Design review of a minibinder against a Bradyrhizobium DUF6894 protein

The target was a DUF6894 domain-containing protein from an unclassified Bradyrhizobium.

Target sequence: MSSRYFFHIRHGEHGERVSIDDEGTEFASAREADDYGARVACDISMDDFHYGDAEVSVVDASGNEIARHPFYPKLNS

Starting binder sequence: SKVEELKEEIRKKIDEKLKEAGASEEEREEIRKRFERLLEKYEIDSEKALKKVLKSLKNVSKEGPENFGTTLQFIIFFAKAEAQ

Predicted complex (target, then binder):
């Protein structure tokens, strides 16, 4: 009882999908996919300051966006 | 070539991370294939981009094999964007 979720990157004033996930990942629930999206957004270190407003977009198999998570500055040192 | 050397170093690093996460040989092969598709999709062909990919992989420590593909997608996208 799992479903496929797609993890895109959104950026820009109109929320353009600058990275498209055309493969997807299976999760047992939307909550688990949402939690993963939040974690990957936190864990990915970005040096590109022009993408500071980028977001992970979590989309279910029906095409519905179920969550958005901004990328965060790296917290580890 | 230096590019090919960096790609091989990244392949080894991916395999190490997946082994540490308990991935089976089959799961590791799937991720290796996805890595090659991502390199092609984003046209990764420079030392600068590949060095960024390798650096970013150091920070990936908590992913299981099912989630690693998405992490690779994001790492490769940002590495290309910064190299451009």
């Amino acid at each position: 009882m799992s479903s496929r979720y797609f993890f895109h990157i959104r950026h820009g004033e109109h929320g353009e999908r600058v990275s498209i996930d055309d493969e997807g990942t299976e999760f047992a629930s939307a909550r688990e996919a949402d939690d993963y999206g939040a974690r990957v957004a936190c864990d990915i270190s970005m040096d590109d300051f022009h993408y500071g407003d980028a977001e992970v977009s979590v989309v279910d198999a029906s095409g519905n966006e179920i969550a958005r998570h901004p990328f965060y500055p790296k917290l580890n040192s | 070539s230096k590019v090919e050397e960096l790609k091989e170093e990244i392949r080894k690093k991916i395999d190490e991370k997946l082994k540490e996460a308990g991935a089976s040989e089959e799961e590791r092969e799937e991720i290796r294939k996805r890595f090659e598709r991502l390199l092609e999709k984003y046209e990764i062909d420079s030392e600068k981009a590949l060095k960024k990919v390798l650096k970013s992989l150091k920070n990936v420590s908590k992913e299981g094999p099912e989630n690693f593909g998405t992490t690779l997608q994001f790492i490769i996208f940002f590495a290309k964007a910064e190299a451009q």

All structures and binding effects described here were computed, and none was measured.

The first mutant, R37K+N67E+F74E+E82Q, scored far below the starting sequence. The binder's Phe74, on helix 4, had rested against the target's Phe7, Ile9, Val40, Val56 and Phe71. A carboxylate among those nonpolar groups was probably costly, but the mutant could not be placed reliably on the target, and the other mutations may have contributed.

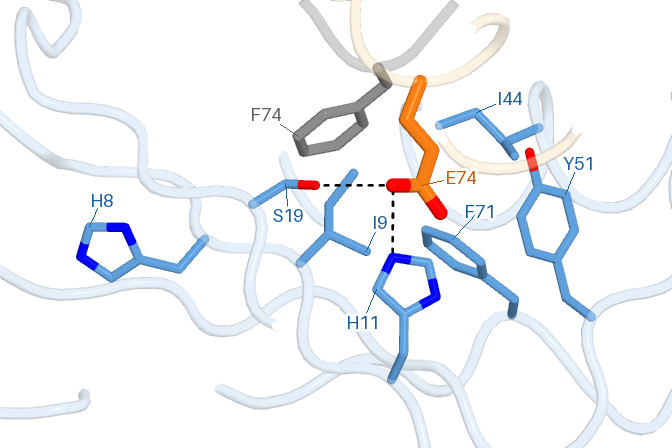
F74E near the target's Ile9, Ile44 and Phe71, with the old side chain in gray, the new one in orange and target residues in blue. Throughout, dashed lines are the polar contacts of just the one model drawn; the text counts only contacts that most of the models share.

Predicted affinity fell with E66L+N67L+F77Y+A81K. The binder took a different pose: its Phe77 had lain against the target's Ile9, Val18, Ser19 and Tyr51, whereas Tyr77 met Tyr36, Val40 and Asp43 on the target's helix. Binder position 67 moved the opposite way, from the target's Phe27 and Tyr36 to His11 and Val18.

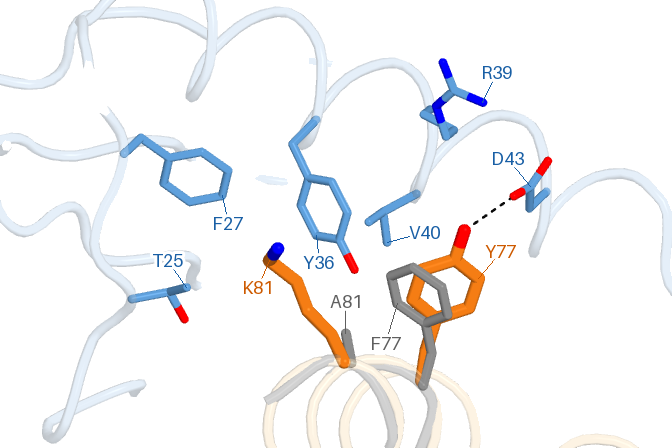
F77Y+A81K beside the target's Tyr36, Val40 and Asp43, with the old binder laid onto the mutant's pose.

R34L+K52A+E63N+E82L had a strongly negative predicted effect, and no dependable complex emerged. Of the replaced residues, only Arg34 on helix 2 had been closely engaged, forming salt bridges with the target's Asp21 and Glu23. Leucine cannot pair with these acids, which may account for part of the loss.

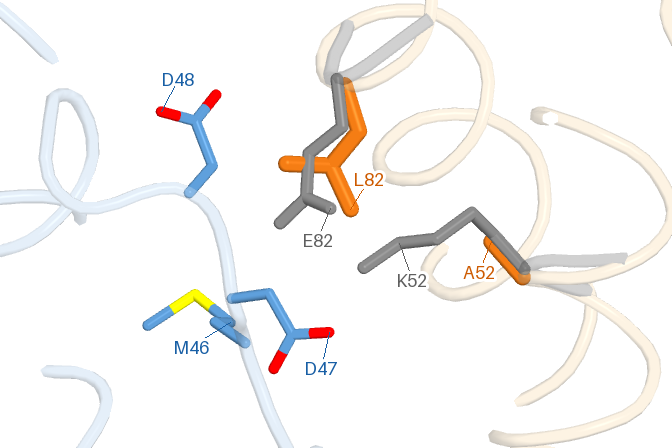
E82L+K52A overlaid on the earlier pose, with the target's Met46, Asp47 and Asp48.

The mutant R34N+T71V+F74L+F77N scored far below the start. It gave up the charge of the binder's Arg34 and the Thr71 hydroxyl that had bonded to the target's Tyr36, along with the aromatic rings on either side of the binder's contact with target Ile9. Its placement was uncertain, and these losses could not be separated.

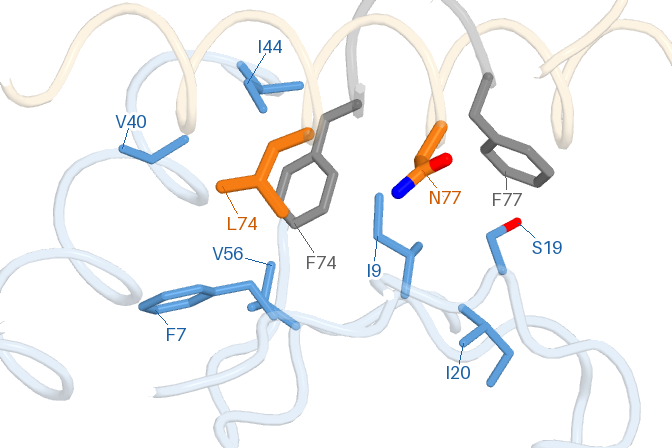
F74L+F77N with the target's Phe7, Ile9, Ser19 and Val40.

With N59E+T70Y+Q73K+A81K, predicted affinity fell sharply. The binder's Thr70 had sat against the target's Phe7 and Tyr36, while its Gln73 hydrogen-bonded to Ser19 and the backbone of Phe7. In the mutant's altered pose, Tyr70 lay by the target's Asp48, His50 and Phe71, and Lys73 by Ile44. The original site may not have accommodated the added bulk or charge.

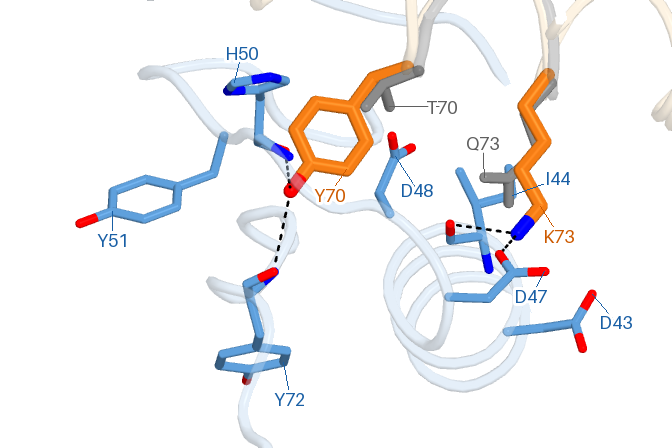
T70Y+Q73K near the target's Ile44, Asp48 and His50, with the old binder laid onto the mutant's pose.

The predicted effect of I44K+N67M+T71R+E82D was positive, and this mutant became the parent sequence. The binder's Met67 spread over the target's Tyr36, Arg39, Val40 and Asp43. Arg71 traded threonine's hydrogen bond to target Tyr36 for salt bridges with Asp43 and Asp47. Where the binder's Glu82 had only grazed the target, the shorter Asp82 settled against Phe49 and His50 and hydrogen-bonded to the latter. Binder Lys44 made no lasting contact. The helix 4 mutations seemed the likely contributors, though none was tested alone.

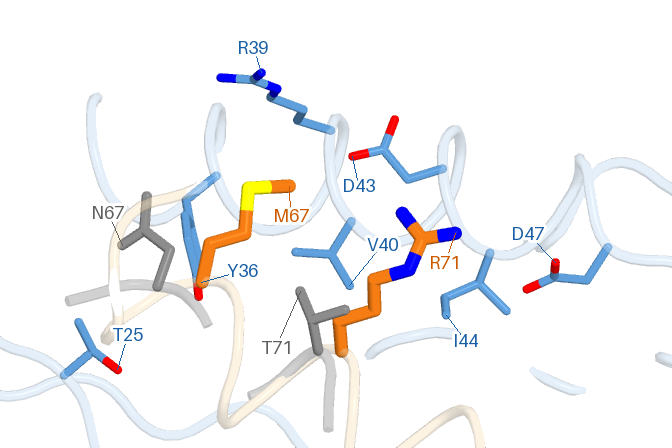
N67M+T71R with the target's Tyr36, Arg39, Val40, Asp43 and Asp47.

E66T+T70L+Q73I+F77I scored far below the new parent sequence and yielded no trustworthy pose. Leucine and isoleucine could not reproduce the side-chain hydrogen bonds from binder Thr70 to target Tyr36, or from binder Gln73 to target Phe7 and Ser19. The ring covering the target's Ile9 and Val18 was also gone, leaving several plausible causes.

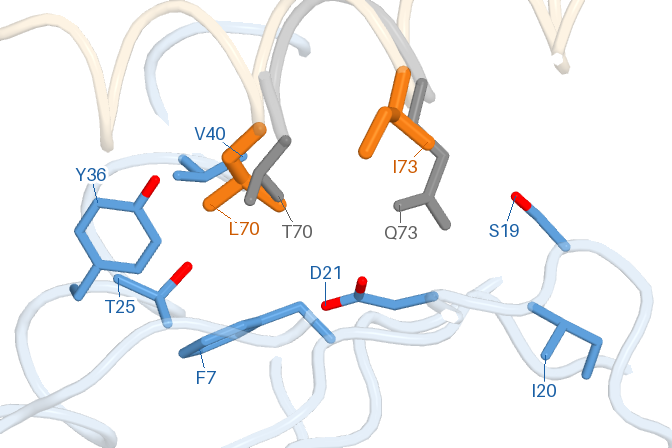
T70L+Q73I overlaid on the parent's pose, beside the target's Phe7, Ser19 and Tyr36.

Predicted affinity fell steeply for F74L+F78Y+A79L+D82E. The binder's Leu74 kept only the target's Phe7, Ile9 and Val40 from a broader patch. Binder Phe78 had nestled among the target's Ile9, Ile44, Phe49, Tyr51, Ala54 and Phe71, but neither Tyr78 nor Leu79 held a steady contact, and Glu82 lost the hydrogen bonds to target His50. The end of helix 4 appeared to have lost its grip.

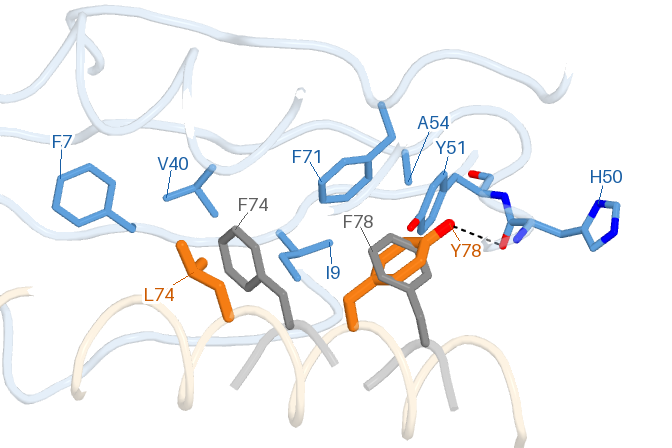
F78Y+F74L with the target's Phe7, Ile9, Tyr51 and Phe71.

The single mutation T70I left predicted affinity about unchanged and was not carried forward. The binder's Ile70 stayed against the target's Phe7 and Tyr36 and reached Thr25, but lost Val40 and the hydrogen bond to Tyr36. The threonine hydroxyl therefore seemed dispensable, perhaps because nonpolar contact compensated.

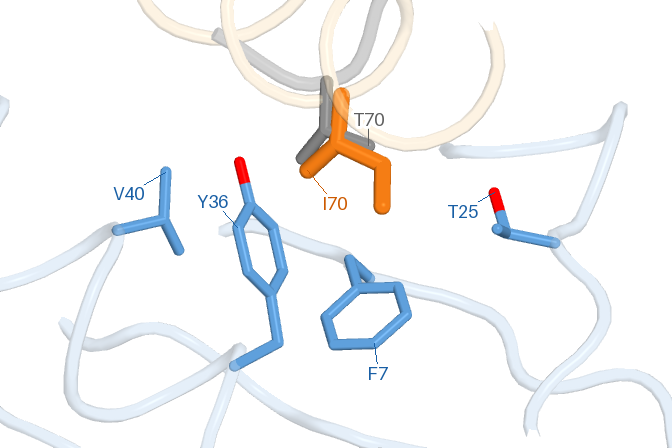
T70I among the target's Phe7, Thr25, Tyr36 and Val40.

For E63K+E66A+Q73L+D82Q, the predicted effect was strongly negative. Reversing the charge at binder loop position 63 removed a salt bridge to the target's Arg39. Leu73 still touched target Asp21 but made no hydrogen bond to Phe7 or Ser19, and Gln82 bonded to the backbone of target His50 but no longer to its side chain. Together these polar losses offered a likely explanation.

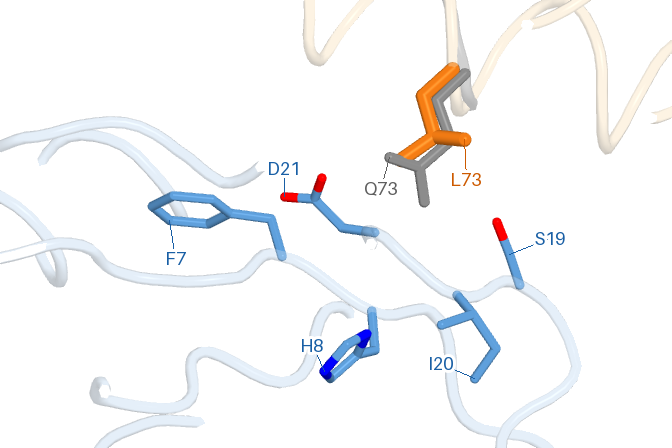
Q73L beside the target's Phe7, Ser19 and Asp21.

S56D+N59K+M67A+A79D scored far below the parent sequence, with no reliable placement. Alanine removed most of the side chain with which binder Met67 had covered the target's helix. The new aspartates replaced Ser56, which had hydrogen-bonded to target Asp47, and Ala79, which had touched target Phe49. Charge repulsion and the cost of burying an acid may have added to the lost packing.

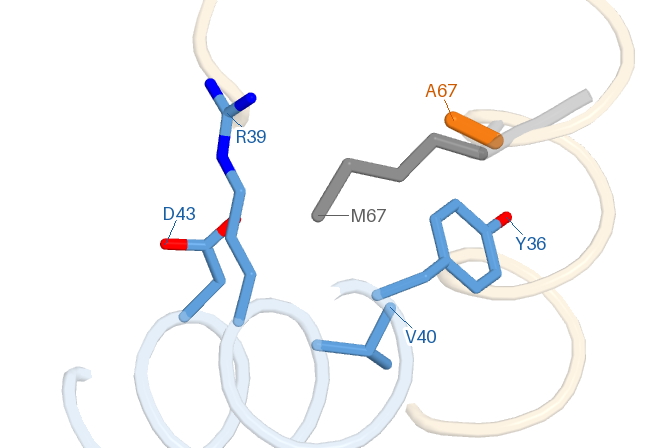
M67A overlaid on the parent's pose, with the target's Tyr36, Arg39, Val40 and Asp43.

A large fall in predicted affinity followed M67Y+R71N+F77H+D82S. The complex was too uncertain to show new contacts. However, asparagine could not replace the salt bridges from binder Arg71 to the target's Asp43 and Asp47, and histidine was probably a poorer match than Phe77 for the target's nonpolar Ile9 and Val18.

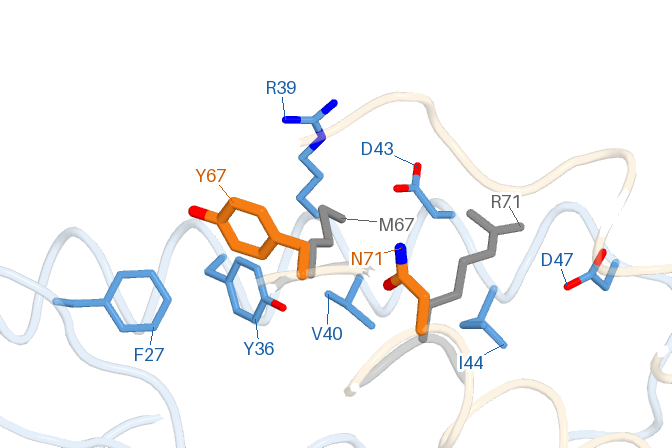
M67Y+R71N overlaid on the parent's pose, near the target's Tyr36, Asp43 and Asp47.

The mutant R37H+M67F+Q73Y+F78Y scored far below the parent sequence. It adopted another pose, in which binder position 37 left its salt bridge with target Glu23 for a contact with Asp47. Tyr73 lay by the target's Asp43, Ile44, Asp47 and Phe49, and Tyr78 by its Thr25 and Tyr36. The larger side chains may have fitted the original arrangement poorly.

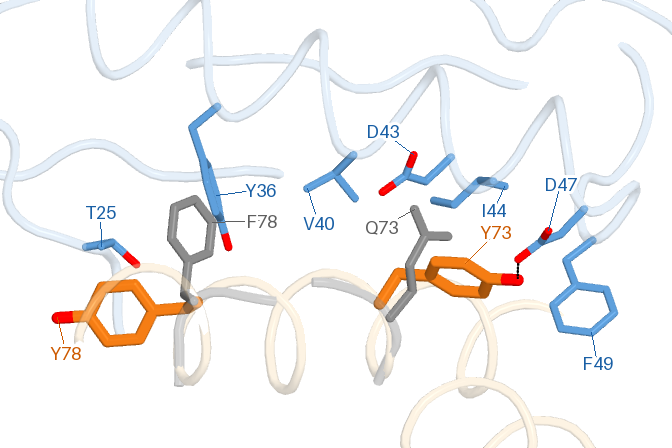
F78Y+Q73Y near the target's Thr25, Tyr36, Asp43 and Asp47, with the parent laid onto the mutant's pose.

Predicted affinity rose with E66K+T70I+I76M+A81K, which became the parent sequence. The binder's Glu66 had offered only a backbone hydrogen bond to target Tyr36, whereas Lys66 lay along the target's Thr25 and Phe27 and bonded to the backbone of Glu26. Ile70 met the target's Phe7, Phe27 and Val40, while Met76 and Lys81 had no stable partner. Since T70I alone had been neutral, the gain plausibly came from Lys66 or its pairing with Ile70, though this was not isolated.

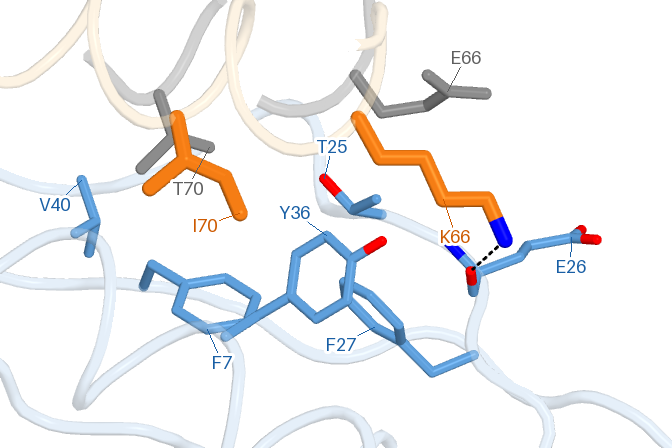
T70I+E66K with the target's Phe7, Thr25, Glu26 and Phe27.

The predicted effect of R37N+Y42A+E63N+F78A was large and negative. On binder helix 2, Arg37's salt bridge to target Glu23 and Tyr42's hydrogen bond to target Ser19 disappeared. Ala78 retained the target's Phe49 but no longer reached Ile9, Tyr51 or Phe71. The pose shifted and further helix 2 contacts were lost, suggesting that both regions had helped to position the binder.

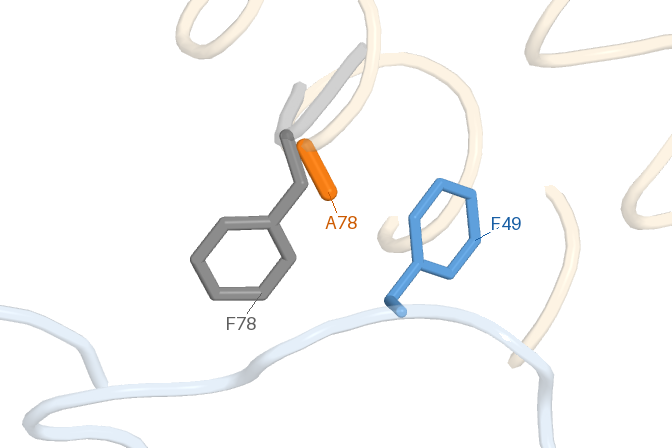
F78A beside the target's Phe49, with the parent laid onto the mutant's pose.

On its own, I70V scored below the parent sequence. The shorter valine kept the target's Phe7 and Val40 but lost Phe27. Isoleucine's extra carbon thus seemed useful in this parent, where it reached Phe27, as it had not in the neutral T70I mutant.

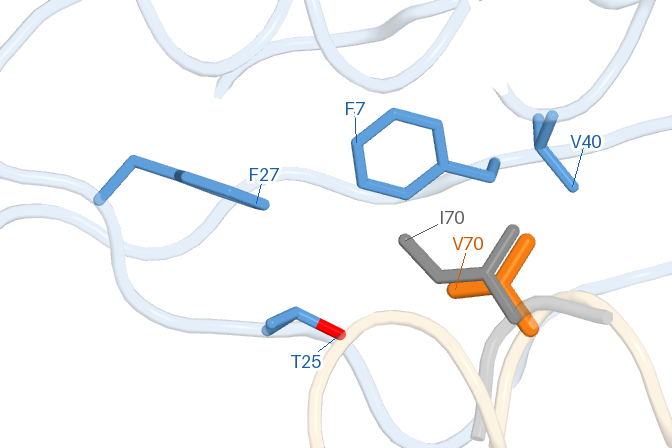
I70V among the target's Phe7, Thr25, Phe27 and Val40.

K52F, on helix 3, had a negative predicted effect. The new ring rested on the target's Phe49, which lysine had only brushed. Elsewhere some contacts formed and others vanished, including the hydrogen bond from binder Ser56 to target Asp47. These mixed changes did not clearly explain the result.

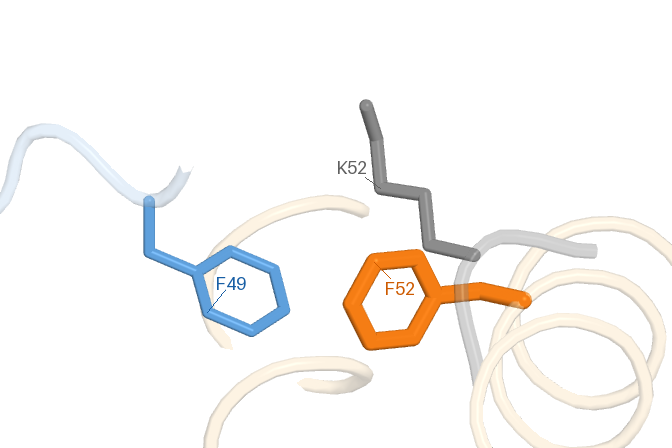
K52F next to the target's Phe49.

F74I scored above the parent sequence and was kept. The binder's Ile74 held the target's Ile9, Ile44 and Phe71 while giving up Phe7, Val40 and Val56. Binder Arg34 regained its salt bridge to target Glu23, Ile70 reached target Thr25, and Lys81 bonded to the backbone of target His50, although Lys41 lost its salt bridge to target Asp22. The smaller side chain may have let the surrounding interface settle better.

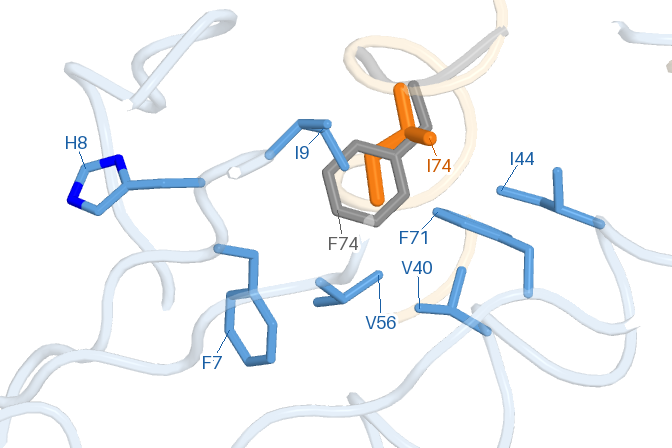
F74I with the target's Phe7, Ile9, Ile44 and Phe71.

That mutant was the best design overall, with a confidently modelled interface and a predicted affinity far above the start. It carried I44K+E66K+N67M+T70I+T71R+F74I+I76M+A81K+E82D.

Final binder sequence: SKVEELKEEIRKKIDEKLKEAGASEEEREEIRKRFERLLEKYEKDSEKALKKVLKSLKNVSKEGPKMFGIRLQIIMFFAKKDAQ

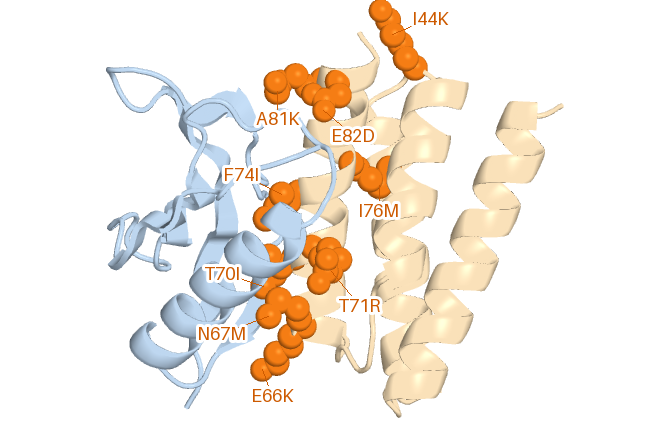
The final complex, with the target in pale blue, the binder in pale orange and side chains that differ from the start as orange spheres.

The predictions favored a binder whose helix 4 presented a nonpolar face to the target's strands and helix. Binder Met67, Ile70, Ile74, Ile75, Phe77 and Phe78 covered a surface that included the target's Phe7, Ile9, Val18, Phe27, Val40, Ile44, Phe49 and Phe71. Single mutations supported isoleucine over valine at 70 and over phenylalanine at 74. Leucine at 74 appeared only in combinations that scored poorly, so its own effect remained unknown.

Around that core, the favored designs matched the target's acids with positive side chains: binder Arg34 and Arg37 at target Asp21 and Glu23, Arg71 at target Asp43, and Lys55 at target Asp48. Hydrogen bonds ran from the binder's Ser56, Lys66, Gln73 and Asp82 to the target's Asp47, Glu26 backbone, Phe7 backbone and His50, respectively.

The predictions disfavored phenylalanine at binder position 52, as well as mutants that put acids at 56, 74 or 79, removed the interface arginines, or replaced Gln73, Phe77 or Phe78. Apart from position 52, these cautions came from combined mutations and were less certain for any one residue.